Student: The target is acyl carrier protein from Streptomyces: MQSVVDLIQLANLRLGTELTAHDAERELAEVPCWDSVHLLRLVGLLEAELGRPVPVAEVLEARTLDEIWTAASGAVSNASASRAASDTAVSGAASDTAVSAAVPA

The starting nanobody, numbered sequentially along its chain, is: QVQLQESGGGLVQAGGSLRLSCAASGNISSGLIMGWYRQAPGKEREFVAGIFREYTIYADSVKGRFTISRDNAKNTVYLQMNSLKPEDTAVYYCAAIQTPGGLHYWGQGTQVTVSS

Computed backbone of the complex, before any changes:
Amino acid sequence: MQSVVDLIQLANLRLGTELTAHDAERELAEVPCWDSVHLLRLVGLLEAELGRPVPVAEVLEARTLDEIWTAASGAVSNASASRAASDTAVSGAASDTAVSAAVPA
Amino acid sequence: QVQLQESGGGLVQAGGSLRLSCAASGNISSGLIMGWYRQAPGKEREFVAGIFREYTIYADSVKGRFTISRDNAKNTVYLQMNSLKPEDTAVYYCAAIQTPGGLHYWGQGTQVTVSS
């Protein structure tokens, strides 16, 4: 998994969404049928794919799929260094595969 | 619109257990993740656990020791804390979280102190 496009493909495959690469920066509040179940399930899927905990606090604050990807991947370009410093402060609290232990409905 | 009241904090010896409660009033139904954060002296507030419907998520540091649950009939969320350690000492805050965007509604906090 190398980009937000791969995250979108994972969401479409596993969560049943119908998103495109154009939706990466779209406000999730404007995505039909997107809700907190999708968000929490996506955290678990990302932890499994990346093999590490994701920073849950930052993911809960995300407004777009690109922001979720940036928080989860730790993807840091030199242009993104200030966001990485913020993520470092929270990454110690991220749960390891905890979403896979969640009780689905 | 959402009001949150924590209870159940106190002093407990290491290895002990404590159960926090968060009573919610107002409209806490369908769109809000309920959760717990904590803040130790001199540290930033950190995420502990969250619940939405049957889905739960935990910070790595509490996984396997803490359990979040809810009682929809009472509009109450619980944090069962087992195998407590001195590093769990903090003010624990209940939160209701509107996603996407992460707007948080906070309770006033309850102190948990774990003595060694």

Tutor: Every structure and binding outcome here comes from prediction, and nothing has been measured.

Student: What does F52W do in the binder's CDR2?

Tutor: Phe52 rests against the target's Ser36 and Val37. With tryptophan, predicted binding is much weaker, and the complex cannot be modelled reliably. The larger ring probably lacks room against this helix.

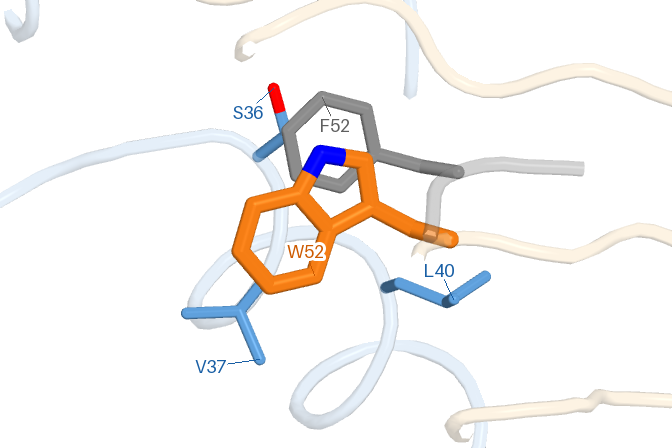
F52W beside target Ser36, Val37 and Leu40, with the old side chain gray, the new one orange and target residues blue. Only one of the repeated predictions is pictured each time, with dashes for its possible hydrogen bonds; the description keeps to bonds found in a majority of the models.

Student: How about Y55T together with P100V?

Tutor: Tyr55 in CDR2 covers the target's Val37, Leu40 and Arg41, while Pro100 in CDR3 meets its Leu28 and Ala29. This variant ranks far below the start and has no dependable placement. Losing either the broad aromatic surface or proline's rigidity could be responsible.

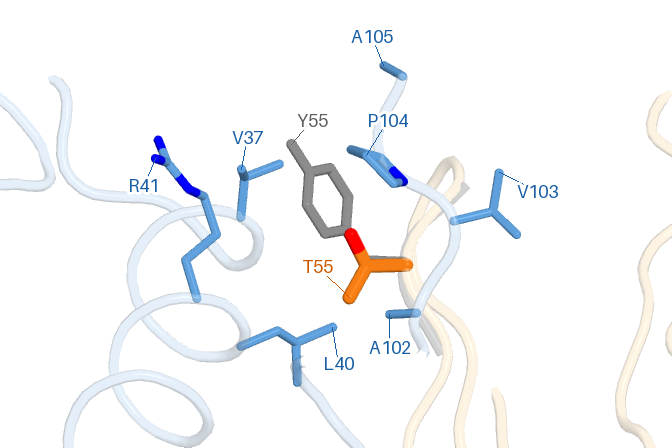
Y55T near target Val37, Leu40 and Arg41, with the variant overlaid on the earlier pose.

Student: And G102S, in CDR3?

Tutor: Gly102 only grazes the target's Leu60 and Glu61. Serine greatly reduces predicted binding and leaves the docking uncertain. Glycine allows backbone angles that other residues resist, and this loop may need them.

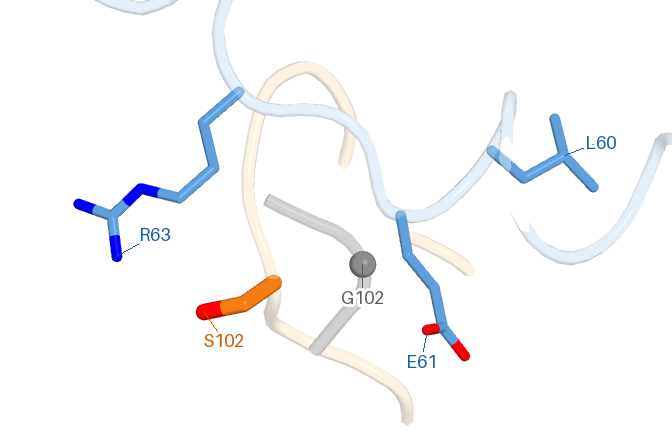
G102S with target Leu60, Glu61 and Arg63.

Student: What happens with Y58H in CDR2?

Tutor: Tyr58 has no consistent contact with the target. Predicted binding is essentially unchanged, so we keep the starting design. The binder settles a little differently, but histidine also stays clear of the target, which likely explains the indifference.

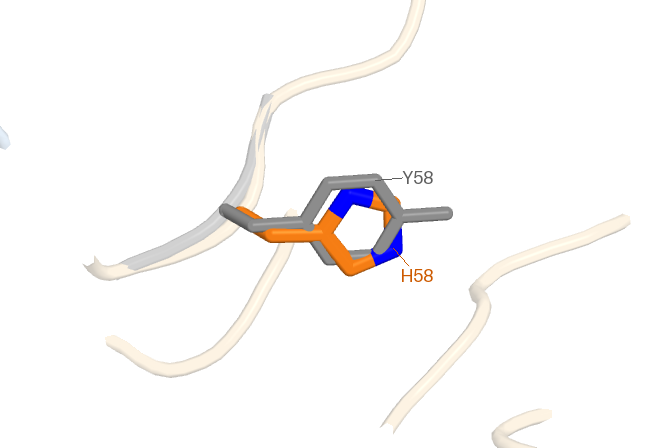
Y58H, with the old binder overlaid on the new pose and no target residue close enough to draw.

Student: What about R53P in the same loop?

Tutor: Arg53 leans on the target's Val37. The proline variant ranks much lower, with no trustworthy bound arrangement. Proline removes the long side chain and restricts the backbone, and either change might unsettle CDR2.

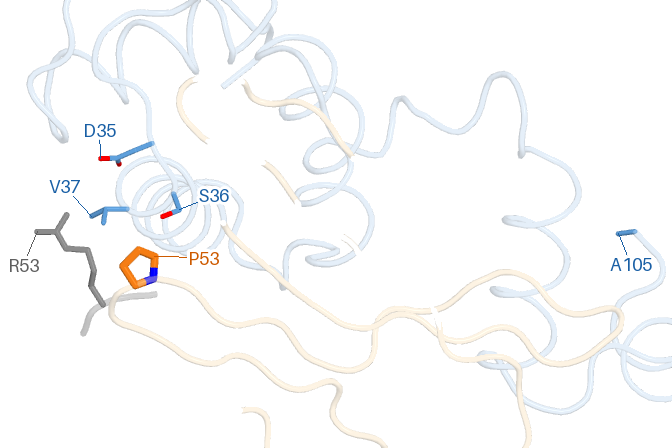
R53P near target Asp35, Ser36 and Val37.

Student: How does T99S fare in CDR3?

Tutor: Thr99 hydrogen-bonds to the target's Ser36 and nestles against its Leu39. Predicted binding is far weaker with serine, and no clear binding mode emerges. Serine keeps the hydroxyl, so the missing methyl group may matter for packing or for holding the loop's shape.

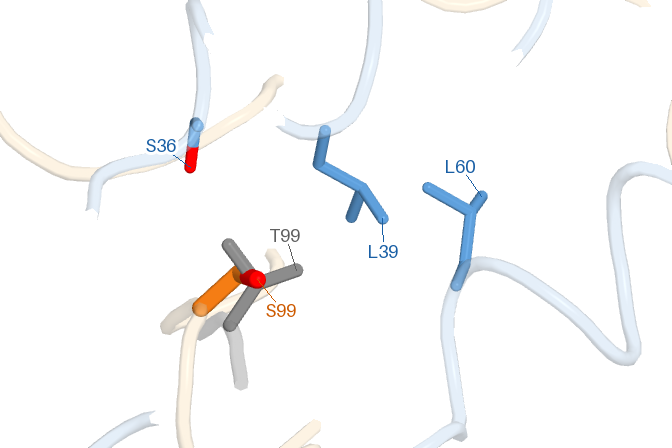
T99S near target Ser36, Leu39 and Leu60, with the variant overlaid on the earlier pose.

Student: Back at position 102, what does G102L do?

Tutor: It replaces the glycine that skims the target's Leu60 and Glu61. Predicted binding is sharply reduced, and the binder's placement is unreliable. Since small polar serine and large nonpolar leucine both do poorly, I suspect a need for glycine's flexibility or tiny size.

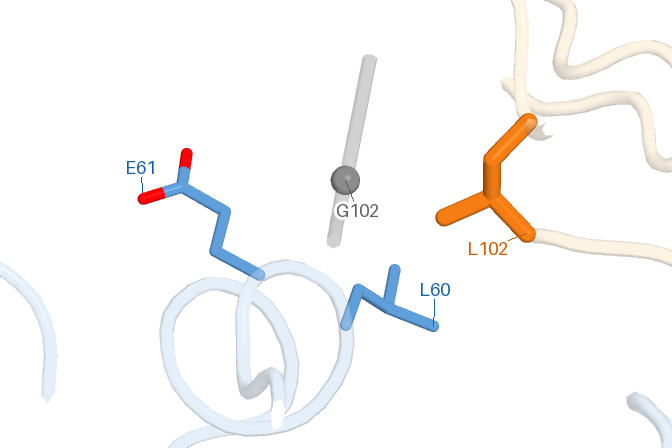
G102L beside target Leu60 and Glu61, with the variant overlaid on the earlier pose.

Student: What comes of pairing I57V with H104K?

Tutor: Ile57 in CDR2 sits against the target's Val43 and Val56, and His104 in CDR3 just brushes its Glu61. Predicted binding is much stronger, making this the best design so far, and both mutations carry forward. Val57 retains the old contacts and adds Leu40, while Lys104 forms a salt bridge with Glu61. A snugger nonpolar fit and the charge pairing are both plausible reasons, but this variant cannot separate them.

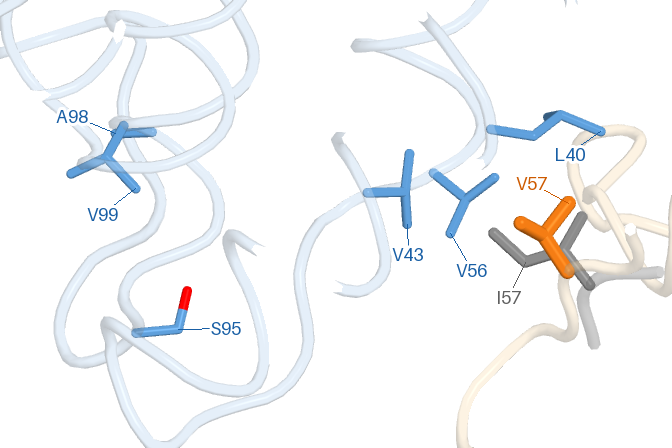
I57V among target Leu40, Val43 and Val56.

Student: Building on that, what about I33T with I97T?

Tutor: Ile33 in CDR1 contacts the target's Ser36 and Leu40, and Ile97 in CDR3 lightly touches its Leu60. The pair ranks far below the best design so far and yields no credible complex. Putting hydroxyls beside leucines probably weakens nonpolar packing, though either mutation could dominate.

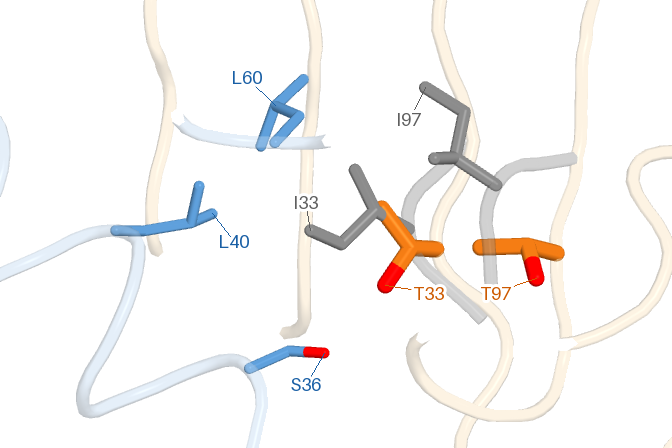
I33T and I97T near target Ser36, Leu40 and Leu60, with the variant overlaid on the earlier pose.

Student: And T99V?

Tutor: Thr99 still has its hydrogen bond to the target's Ser36 and its contact with Leu39. Valine reduces predicted binding. The binder repositions, and Val99 touches Ser36, Leu39 and Leu60 but cannot make that hydrogen bond. Taken with the serine result, this suggests that threonine's hydroxyl and methyl both contribute.

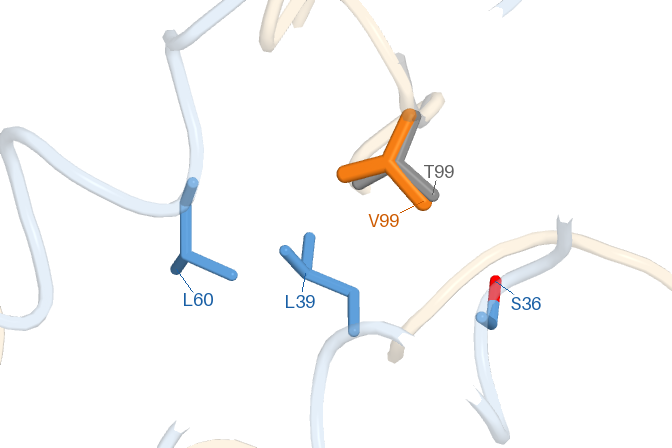
T99V with target Ser36, Leu39 and Leu60, with the old binder overlaid on the new pose.

Student: What if Y55F is combined with T99H?

Tutor: Tyr55 lies across the target's Val37, Leu40 and Arg41, and Thr99 engages its Ser36 and Leu39. Predicted binding becomes much weaker. Phe55 keeps the same neighbours, whereas His99 hydrogen-bonds to the target's Trp34 and presses against Trp34 and Leu39. The binder moves, and its Gly101 loses a backbone hydrogen bond to the target's Ala62. Histidine's bulk may displace CDR3, although the loss of tyrosine's hydroxyl could also count.

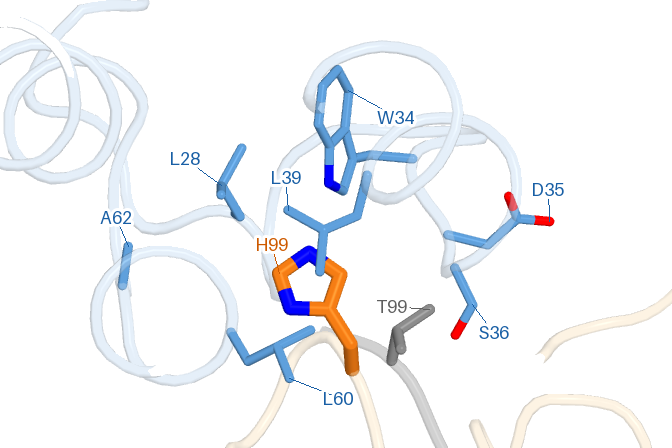
T99H near target Trp34, Ser36, Leu39 and Ala62.

Student: What does G31N do in CDR1?

Tutor: Gly31 hydrogen-bonds through its backbone to the target's Ser36. With asparagine, predicted binding is improved, and this becomes the best design so far. In an adjusted orientation, Asn31 keeps that bond, contacts the target's Asp35, and hydrogen-bonds to both the backbone and side chain of Ser36. Its amide can donate and accept hydrogen bonds, which probably suits this polar start of the helix.

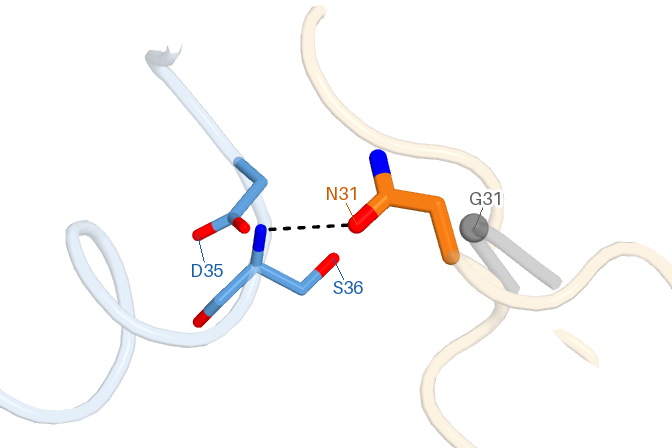
G31N beside target Asp35 and Ser36.

Student: With Asn31 in place, how does P100F do?

Tutor: Pro100 rests on the target's Leu28 and Ala29. Phenylalanine ranks far lower, and the model finds no convincing way to dock it. A compact ring that braces the backbone may serve CDR3 better than a large aromatic one.

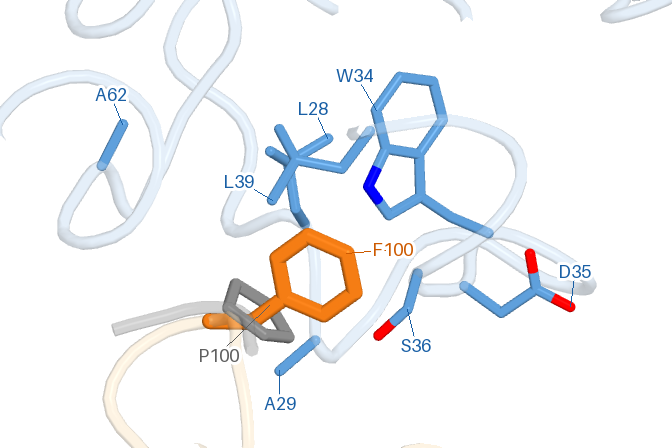
P100F near target Leu28, Ala29 and Trp34, with the variant overlaid on the earlier pose.

Student: And P100F along with G101R?

Tutor: Besides the proline on the target's Leu28 and Ala29, this replaces Gly101, whose backbone bonds to that of the target's Ala62. Predicted binding is again greatly reduced. The binder sits differently, with Phe100 reaching Leu28, Ala29, Trp34, Asp35 and Leu39, Arg101 touching Ala29, and Lys104 gaining packing against Glu61. However, the Ala62 bond disappears, as does a backbone hydrogen bond between the binder's Gly102 and the target's Leu60. The extra contact apparently cannot make up for that lost backbone pairing. Phe100 does poorly alone, so arginine's share is unclear.

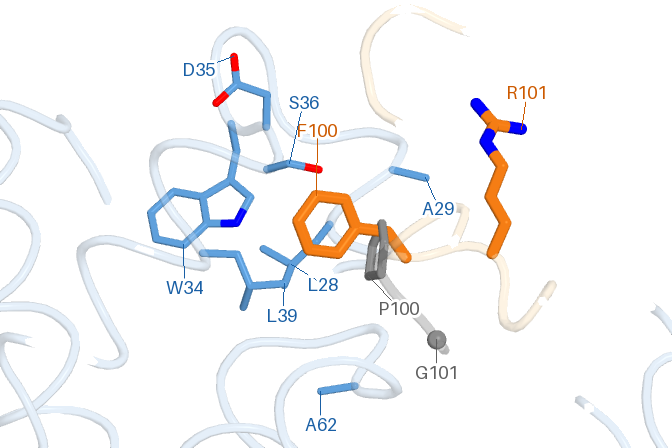
P100F and G101R near target Leu28, Ala29, Trp34 and Ala62, with the old binder overlaid on the new pose.

Student: What does T99V do in the design carrying Asn31?

Tutor: It again removes the threonine that bonds to the target's Ser36 and touches its Leu39. The variant ranks lower than the best design so far. As before, the binder shifts and valine meets Ser36, Leu39 and Leu60 without the hydrogen bond, supporting the idea that shape alone is not enough here.

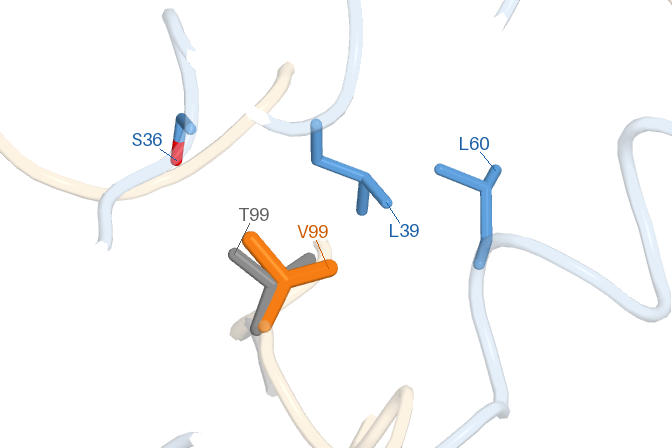
T99V beside target Ser36, Leu39 and Leu60, with the old binder overlaid on the new pose.

Student: What about F52A?

Tutor: Phe52 lies against the target's Ser36 and Val37. Predicted binding is stronger with alanine, so this is now the best design so far. Ala52 keeps both contacts and also reaches Leu40 as the binder resettles. The binder's Ser30 gains a backbone hydrogen bond to Ser36, while Asn31 gives up its Asp35 contact and its backbone-mediated bonds to Ser36. Considering the tryptophan result too, a small side chain probably lets the helix come closer.

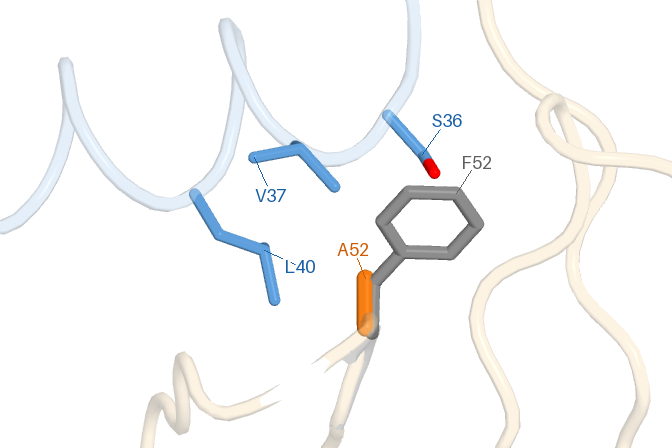
F52A with target Ser36, Val37 and Leu40, with the old binder overlaid on the new pose.

Student: From there, how do T56M and G102E fare together?

Tutor: Thr56 in CDR2 has only a glancing contact with the target's Leu40, as Gly102 does with its Leu60 and Glu61. Predicted binding is far weaker. Met56 finds no steady partner, and Glu102 merely brushes the target's Arg63. The binder's Gly101 loses its bond to Ala62, and the backbone bond to Ser36 passes from Ser30 back to Asn31. This fits the earlier sensitivity of position 102, though methionine may contribute.

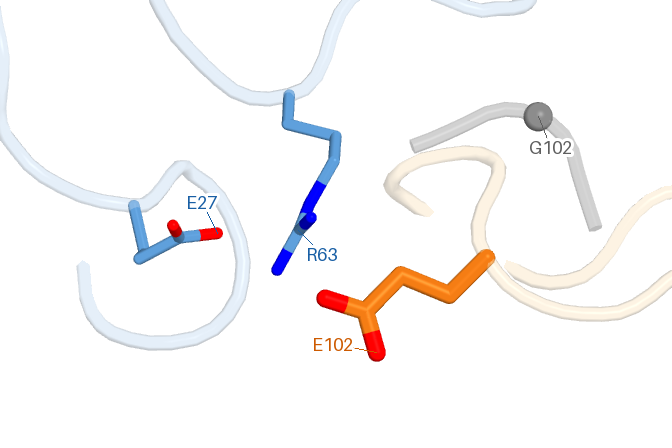
G102E near target Glu27 and Arg63, with the old binder overlaid on the new pose.

Student: And S30G in CDR1?

Tutor: Ser30 uses its backbone to hydrogen-bond to the target's Ser36. Predicted binding is about unchanged, so serine stays. Gly30 makes the same bond despite some movement of the binder, suggesting that the side chain matters little.

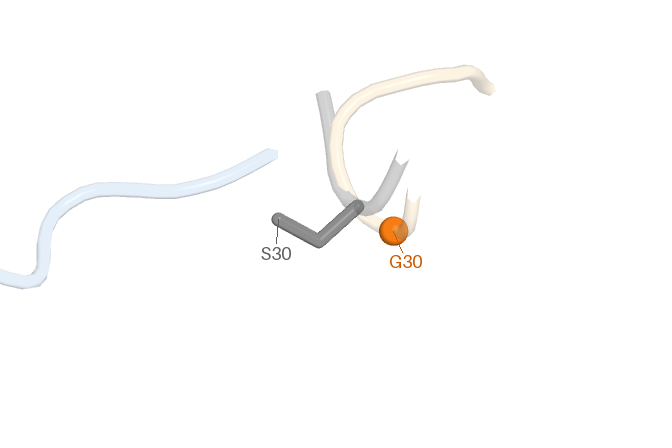
S30G, with the old binder overlaid on the new pose and no target residue close enough to draw.

Student: Which design ranks highest overall?

Tutor: The one carrying G31N, F52A, I57V and H104K. It ranks far above the start, and its interface is predicted with confidence. Its sequence is: QVQLQESGGGLVQAGGSLRLSCAASGNISSNLIMGWYRQAPGKEREFVAGIAREYTVYADSVKGRFTISRDNAKNTVYLQMNSLKPEDTAVYYCAAIQTPGGLKYWGQGTQVTVSS

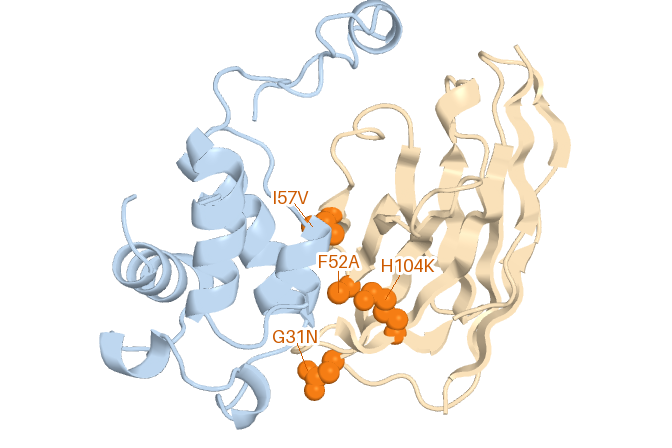
The whole final complex, with the target pale blue, the binder pale orange and the side chains that differ from the start as orange spheres.

Student: So what does this target want from a binder?

Tutor: The predictions favor a close, largely nonpolar fit along the target's helix from Ser36 to Val43. The binder supplies Ile33, a small residue at 52, Arg53 against Val37, an aromatic Tyr55 and a compact Val57. From the framework, Phe47 covers the target's Val56, Ala57 and Leu60, and Asp60 meets its Pro53.

Polar contacts surround that patch. The backbone at binder position 30 bonds to the target's Ser36, while the binder's Lys63 and Lys104 pair with the target's Glu47 and Glu61, respectively. Lys104 and Val57 are supported only as a pair. Asn31 helps when introduced, but its role after F52A is uncertain.

In CDR3, the predictions favor Thr99 against the target's Leu39, even though its Ser36 hydrogen bond is not evident in the final model. They also favor Pro100 against Leu28 and Ala29, Gly101 backbone-bonded to Ala62, and glycine at 102. They argue against bulk at 52 or 100, proline at 53, replacing Thr99 or Gly102, and making 33 and 97 polar together.